Q: How does a nanobody grip a surface where greasy side chains and open backbone groups lie among charged and polar residues? That is the problem posed by this site on an AAA family ATPase from Bacillaceae.

The target sequence is: MDNRVNIYLISGPCGVGKSTVSKEVARMIERSVLIEGDLLNEMIVRDSELSWEERLEINWNNILSLTKNFVQYDYHVVIDYVVETEIEWFIQQLSDLNVQIKYVVLRADVAKLNERLVKRGDPHLIDRSLFLLNQFESSSLHRHYLIDASDREPYEVAEEIVLTT

The starting nanobody is: DVQLVESGGGLVQAGGSLRLSCAASGFTFRPLFMYWGRQAPGKGREWVSGIYDDEDYTYYASSVKGRFTISRDNAKNTLYLQMNNLKPEDTALYYCATAGPPEGGRFVIEFYWGQGTQVTVSS

Predicted complex (target, then binder):
């Protein structure tokens, strides 16, 4: 059995159920932590001169620092955050650790994303969600790691993530 | 089994050039990210350069930018590092590394390391 600490990086467009699936994955793993990247992003309360690029850089470094800390204590780490181009940098920063990295990109049909976002009260996020879906499905960075969440319960998706090696 | 085999190292005078190669085999899918690293005697490892499988993104350490060029031949699964204007401080064990899914690992990203090839630059 592989005794390495596992790091799950779970991405996907808005409305796909990323937060729910990530919580289910963390619940299935003994000695796990859940890092919710959007919550970390809110730690910067106000900085009118902060660029989007600087904010993203700070937040990814915070995610990395927390991840390394918990790995040091032998906790498995589940990260819930939208990943665009940062996957390569993140993997490289972990290359000296004895860890196994699992990258997962949730996807769902356009109709399902629209339905979920409207029902949730977030129709203003539909354009962003569909943009991300297209990027994830067409990009060599992401398309190998896609998993369909269109007509599945969150626990079913989470089980596939945890049980697939 | 995944294997990374470096070649092309050797002894060279300052100002000279070398071309390193890394042959990658044993992957079910082409490695997504490939890298060159180096380790000088008594120093920690340093990442030198990296490249995506579609070649539209490359990275260089500031100490080698403008002198080293990374490339890959996806048909041969071979990574290259062209090193020009070599300096004594470039002396190190140079190794390649890859990150990508292993055979049968759908979501898994594994790092694999070569054994390295020695580059020695004399003044």
């Amino acid at each position: 059995m592989d005794n390495r600490v596992n790091i799950y990086l779970i991405s996907g467009p808005c409305g796909v159920g990323k937060s729910t699936v990530s919580k289910e994955v963390a619940r299935m793993i003994e000695r796990s932590v859940l890092i919710e990247g959007d919550l970390l992003n809110e730690m910067i309360v106000r900085d009118s001169e902060l660029s989007w690029e600087e904010r993203l850089e700070i937040n990814w470094n915070n995610i990395l620092s927390l991840t390394k800390n918990f790995v040091q204590y032998d906790y498995h780490v589940v990260i819930d955050y939208v990943v665009e181009t940062e996957i390569e940098w993140f993997i490289q920063q972990l290359s000296d650790l004895n860890v196994q990295i699992k990258y997962v990109v949730l996807r769902a049909d356009v109709a399902k994303l629209n339905e979920r976002l409207v029902k949730r009260g977030d129709p203003h996020l539909i354009d962003r969600s569909l943009f991300l879906l297209n990027q994830f499905e067409s990009s060599s960075l992401h398309r190998h790691y896609l998993i369909d969440a269109s007509d599945r319960e969150p626990y079913e998706v989470a089980e596939e993530i945890v049980l697939t090696t | 089994d995944v294997q990374l085999v470096e070649s092309g190292g050797g002894l060279v005078q300052a100002g000279g050039s070398l071309r390193l190669s890394c042959a990658a085999s044993g992957f079910t899918f082409r490695p997504l990210f490939m890298y060159w690293g180096r380790q000088a005697p008594g120093k920690g490892r340093e990442w030198v350069s990296g490249i995506y499988d579609d070649e539209d993104y490359t990275y260089y350490a500031s100490s080698v930018k403008g002198r080293f060029t990374i490339s890959r031949d996806n048909a041969k699964n071979t990574l290259y590092l062209q090193m020009n204007n070599l300096k004594p401080e470039d002396t190190a064990l140079y190794y390649c590394a890859t990150a990508g899914p292993p055979e049968g690992g759908r979501f898994v990203i594994e790092f694999y390391w070569g054994q390295g090839t020695q580059v020695t630059v004399s003044s």

A: It has to match both shape and polarity. All structures here are modeled, so every effect on binding is a prediction, not a measurement. Numbering runs sequentially along each chain, without an antibody scheme.

Q: What happens with the binder's Tyr35 to Arg in CDR1 and Gly104 to Pro in CDR3?

A: The mutant is predicted to weaken binding, so the start remains the working design. Tyr35 hydrogen bonds to target Glu88, whereas arginine, despite its complementary charge, bonds to target Ser95. Pro104 finds no lasting contact.

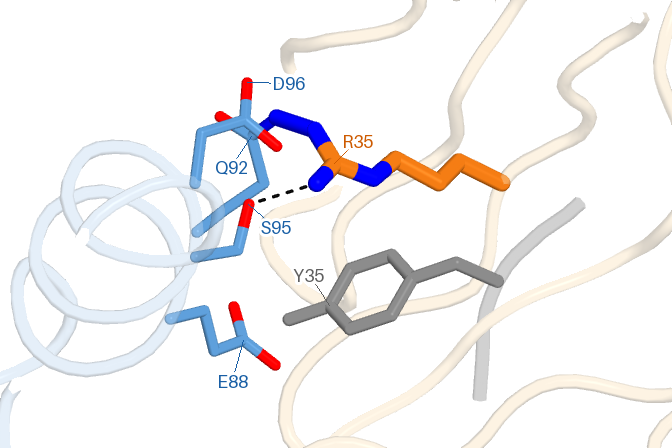
Tyr35 to Arg near target Glu88 and Ser95, with the old side chain gray, the new one orange and target residues blue. Only one of the repeated predictions is pictured each time, with dashes for its possible hydrogen bonds; some don't hold up in repeat predictions, and the text doesn't count them.

Q: And Leu32 to Tyr in CDR1, with Gly104 to Val?

A: Predicted binding is about unchanged, and neither change is kept. Leu32 rests against target Tyr145, which tyrosine only grazes, while Val104 does not engage the target.

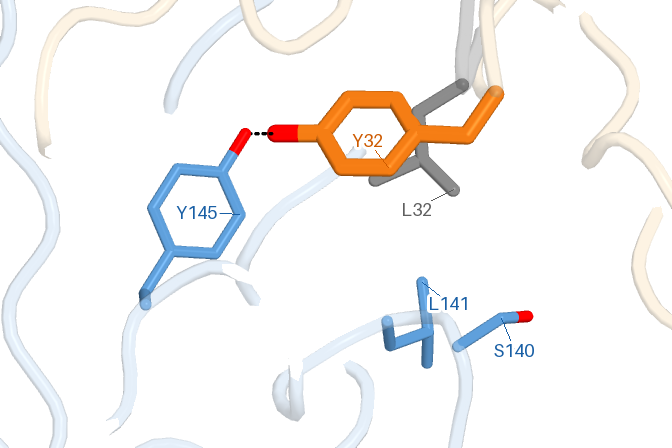
Leu32 to Tyr beside target Ser140, Leu141 and Tyr145.

Q: What about Leu32 to Ile with Phe107 to Ala in CDR3?

A: This is a far poorer predicted binder, with no reliable placement on the target. Phe107 nestles among target Val104, Tyr145, Ile147, Ile161 and Thr164. Alanine probably leaves that patch unfilled, though Ile32 may share the blame.

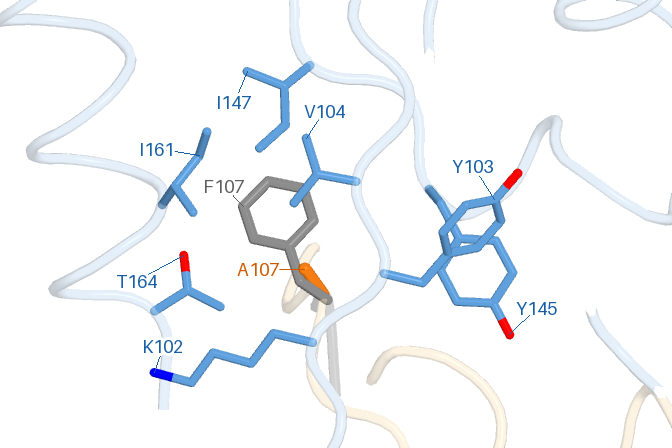
Phe107 to Ala among target Val104, Tyr145, Ile147 and Ile161.

Q: How do Phe29 to Leu in CDR1 and Ile109 to Trp in CDR3 fare?

A: They are expected to make little difference, and are set aside. Trp109 keeps the backbone bond to target Ile101, reaches target Ile87 and hydrogen bonds to target Tyr145. Binder Phe33 loses target Ile91, perhaps offsetting those gains, and Leu29 hardly meets the target.

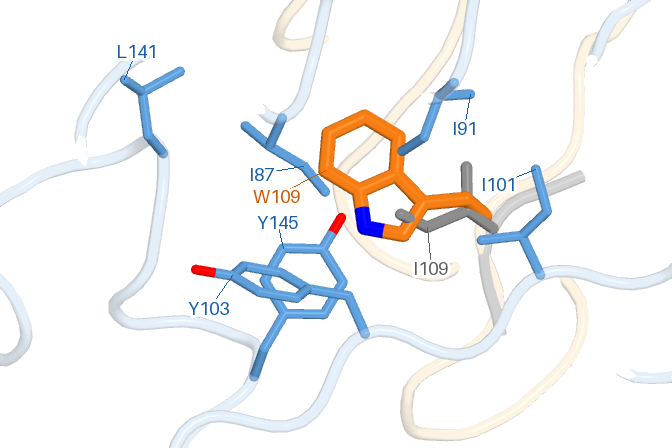
Ile109 to Trp among target Ile87, Ile101 and Tyr145.

Q: What does Leu32 to Tyr do alongside Phe107 to Leu?

A: The pair is predicted to strengthen binding and becomes the working design. Leu107 covers much of the same patch, keeps the backbone bond to target Tyr103 and adds one to target Thr165. Tyr32 has no stable contact, so leucine's fit is a plausible cause, though it is not isolated.

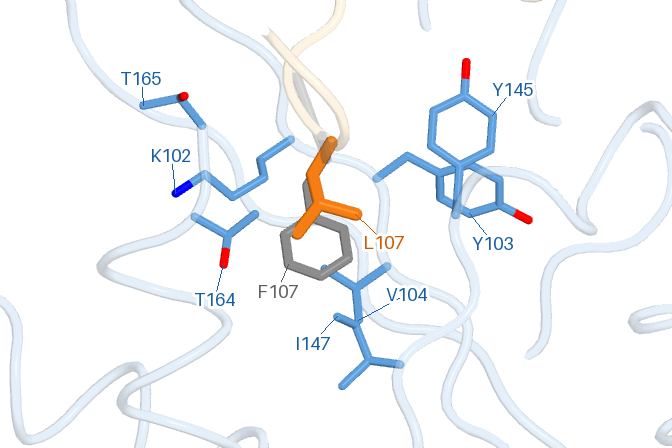
Phe107 to Leu beside target Tyr103, Ile147 and Thr165.

Q: From there, what of Pro31 to Glu and Phe33 to Arg, both in CDR1?

A: Together they are expected to hurt. Arg33 forms a salt bridge with target Glu88 but gives up phenylalanine's contact with target Ile91, and Glu31 loses proline's packing against target His144. The lost packing may outweigh the charge pairing.

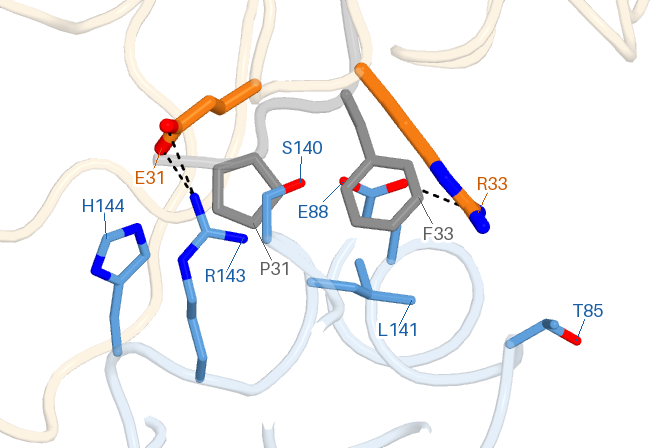
Phe33 to Arg and Pro31 to Glu near target Glu88 and His144, with the old binder overlaid on the new pose.

Q: And Tyr57 to Phe in CDR2, with Gly104 to Tyr?

A: That is predicted to weaken binding greatly. Neither position has much contact before or after. Binder Arg106 rearranges its hydrogen bonds, losing the one to target Leu146, but the contacts do not explain so large a drop.

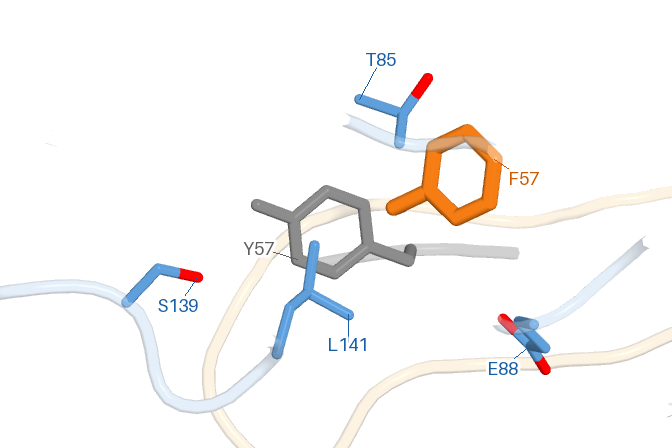
Tyr57 to Phe near target Thr85 and Glu88.

Q: What comes of Phe33 to Trp with Phe111 to Tyr in CDR3?

A: A much poorer predicted binder results, with no trustworthy bound arrangement. Both phenylalanines lie against target Ile91, and Phe111 also meets target Leu94, Ser95 and Ile101. Extra bulk or a buried hydroxyl might disrupt this largely nonpolar fit.

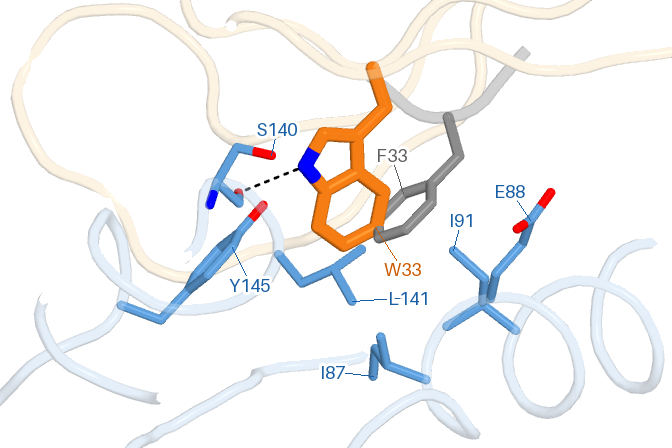
Phe33 to Trp beside target Glu88, Ile91 and Leu141.

Q: How about Tyr57 to Ser with Phe111 to Leu?

A: These are expected to hurt badly. Leu111 retains target Ile91 and meets Gln92, but loses Leu94, Ser95 and Ile101. The binder shifts, and its Glu110 loses a salt bridge to target Arg4. Position 57 has little contact either way.

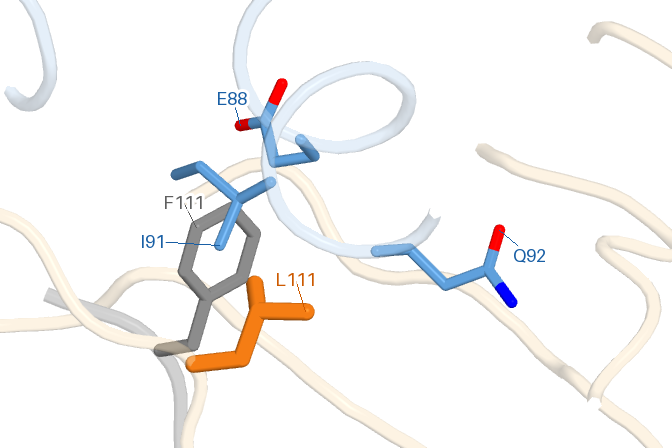
Phe111 to Leu near target Ile91 and Gln92, with the old binder overlaid on the new pose.

Q: What happens when Phe33 to Arg accompanies Ala99 to Leu in CDR3?

A: This mutant is a better predicted binder, and both changes enter the working design. In a shifted pose, Arg33 pairs with target Glu88 and hydrogen bonds to target Ser139 and Ser140. Leu99 presses against target Glu88 and Leu141, and binder Asp53 gains a salt bridge to target Arg143. Leucine may replace packing lost with the phenylalanine, which could explain why arginine fares better here than with Glu31.

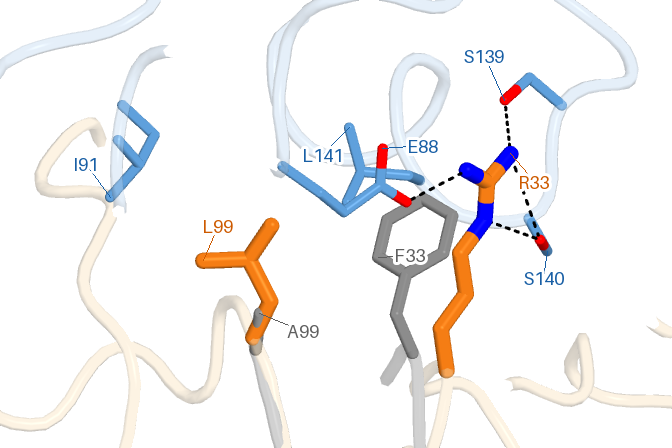
Phe33 to Arg and Ala99 to Leu near target Glu88, Ser140 and Leu141, with the old binder overlaid on the new pose.

Q: What about Pro31 to Glu with Gly105 to Gln in CDR3?

A: Expected binding stays about level, so the working design stands. Glu31 preserves the hydrogen bond to target His144, which uses the binder's backbone. Gln105 bonds to target Gln100 and touches target Thr165, without evident benefit.

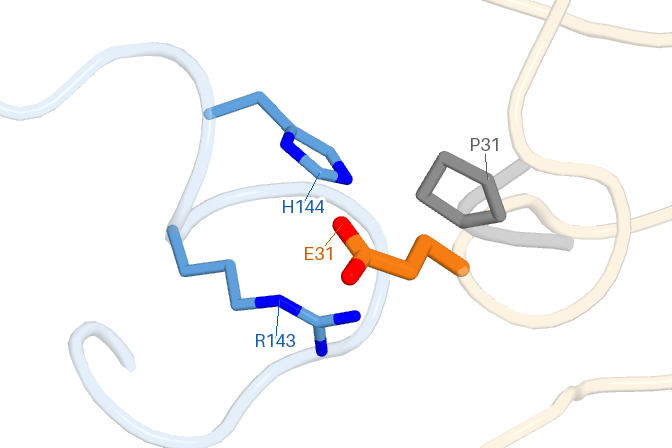
Pro31 to Glu beside target Arg143 and His144.

Q: And Gly105 to Gln with its neighbor Arg106 to Pro?

A: Those changes are predicted to weaken binding. Gln105 makes the same contacts again, but Pro106 loses arginine's hydrogen bonds to the target backbone at His144, Leu146 and Thr165. Proline, which cannot donate a hydrogen bond, is the likelier cause.

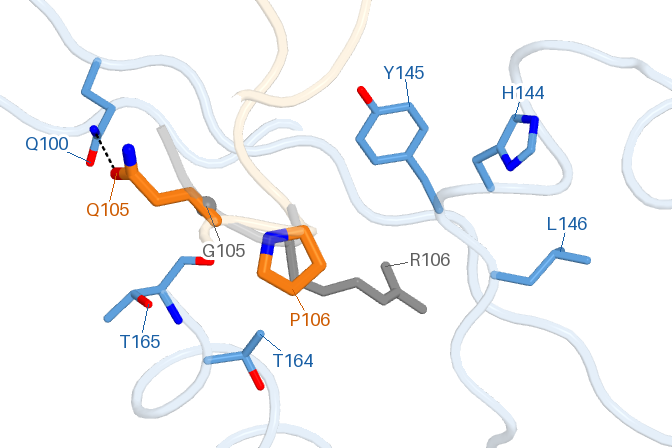
Arg106 to Pro and Gly105 to Gln near target Gln100, His144, Leu146 and Thr165.

Q: How does Arg33 to Tyr fare with Tyr52 to Leu in CDR2?

A: It is expected to hurt considerably. Tyr33 still touches target Leu141 but loses the links to target Glu88, Ser139 and Ser140, and binder Asp53 loses its salt bridge. Tyr52 only brushes the target to begin with, which points toward the broken polar network.

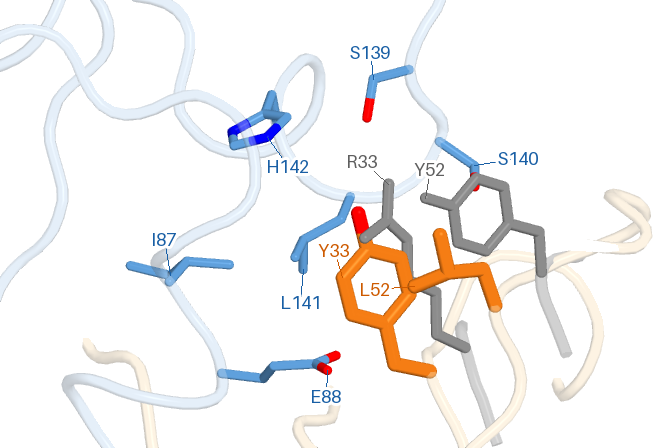
Arg33 to Tyr and Tyr52 to Leu near target Glu88, Ser140 and Leu141.

Q: What do Gly100 to Val and Phe111 to Leu do in CDR3?

A: They make a far poorer predicted binder. Leu111 no longer reaches target Glu88, and Val100 has no settled contact. Polar links to target Ser140, Arg143 and His144 also vanish, perhaps because the loop sits differently.

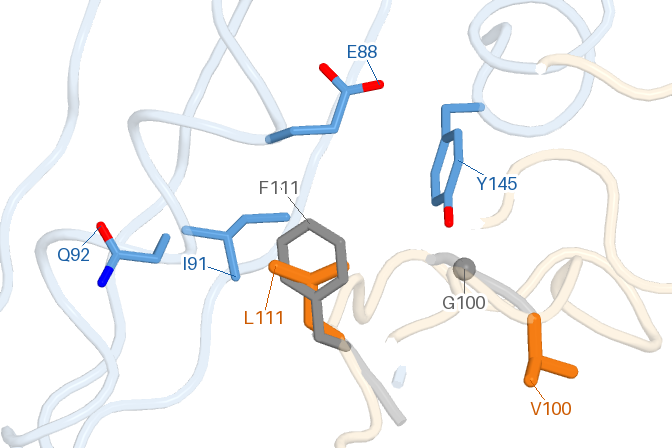
Phe111 to Leu and Gly100 to Val near target Glu88, Ile91 and Tyr145.

Q: And Arg106 to Pro together with Phe111 to Leu?

A: The combination is predicted to weaken binding sharply. Position 106 again loses its hydrogen bonds, and position 111 loses target Glu88. The drop exceeds that of Pro106 with Gln105, suggesting that the aromatic ring matters.

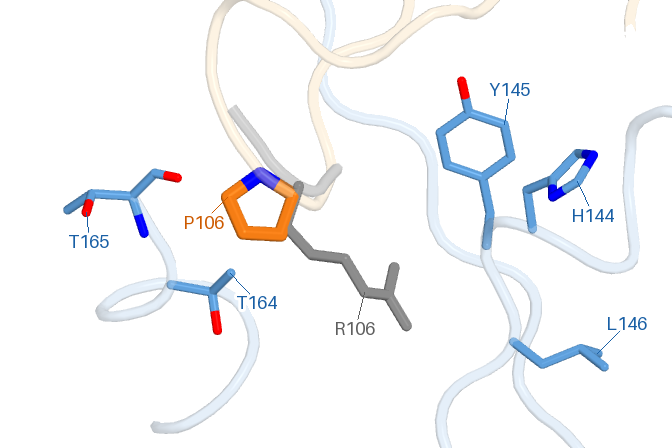
Arg106 to Pro beside target His144, Leu146 and Thr165.

Q: What of Asp53 to Gln in CDR2, with Leu99 to Asp?

A: This is expected to hurt severely, and no dependable pose emerges. Glutamine lacks the charge that pairs with target Arg143, while Asp99 would put an acid beside target Glu88 and Leu141. Either could be responsible.

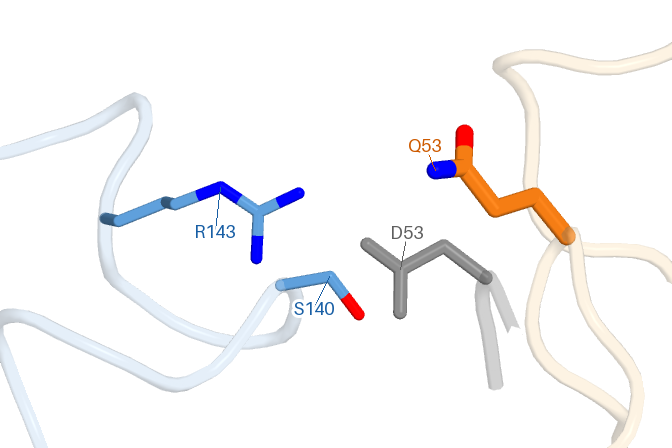
Asp53 to Gln beside target Ser140 and Arg143.

Q: Which design comes out best overall?

A: The one carrying Leu32 to Tyr, Phe33 to Arg, Ala99 to Leu and Phe107 to Leu. It is a far better predicted binder than the start, with moderate confidence in its modeled interface.

Its sequence is: DVQLVESGGGLVQAGGSLRLSCAASGFTFRPYRMYWGRQAPGKGREWVSGIYDDEDYTYYASSVKGRFTISRDNAKNTLYLQMNNLKPEDTALYYCATLGPPEGGRLVIEFYWGQGTQVTVSS

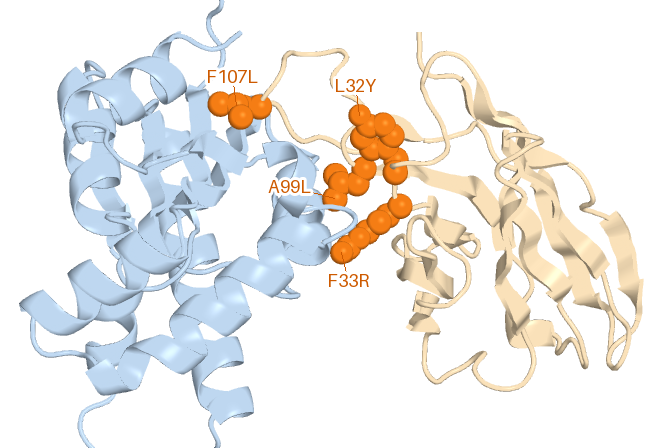
The whole final complex, with the target pale blue, the binder pale orange and side chains that differ from the start as orange spheres.

Q: So what does this target want from a binder?

A: The predictions favor a CDR3 that pairs its backbone with target Ile101 and Tyr103 and fills the neighboring surface with hydrophobic side chains: leucine at 107, isoleucine or tryptophan at 109, and phenylalanine at 111. Around that core they favor polar partners, with binder Arg33 and Tyr35 at target Glu88, binder Asp53 at target Arg143, and binder Arg106 bonding to the target backbone. Arg33 is favored in company with nonpolar Leu99.

They disfavor mutants carrying alanine at 107, leucine or tyrosine at 111, proline at 106, arginine at 35 or an acid at 99. Because the changes come in pairs, each of these single-position preferences remains an inference.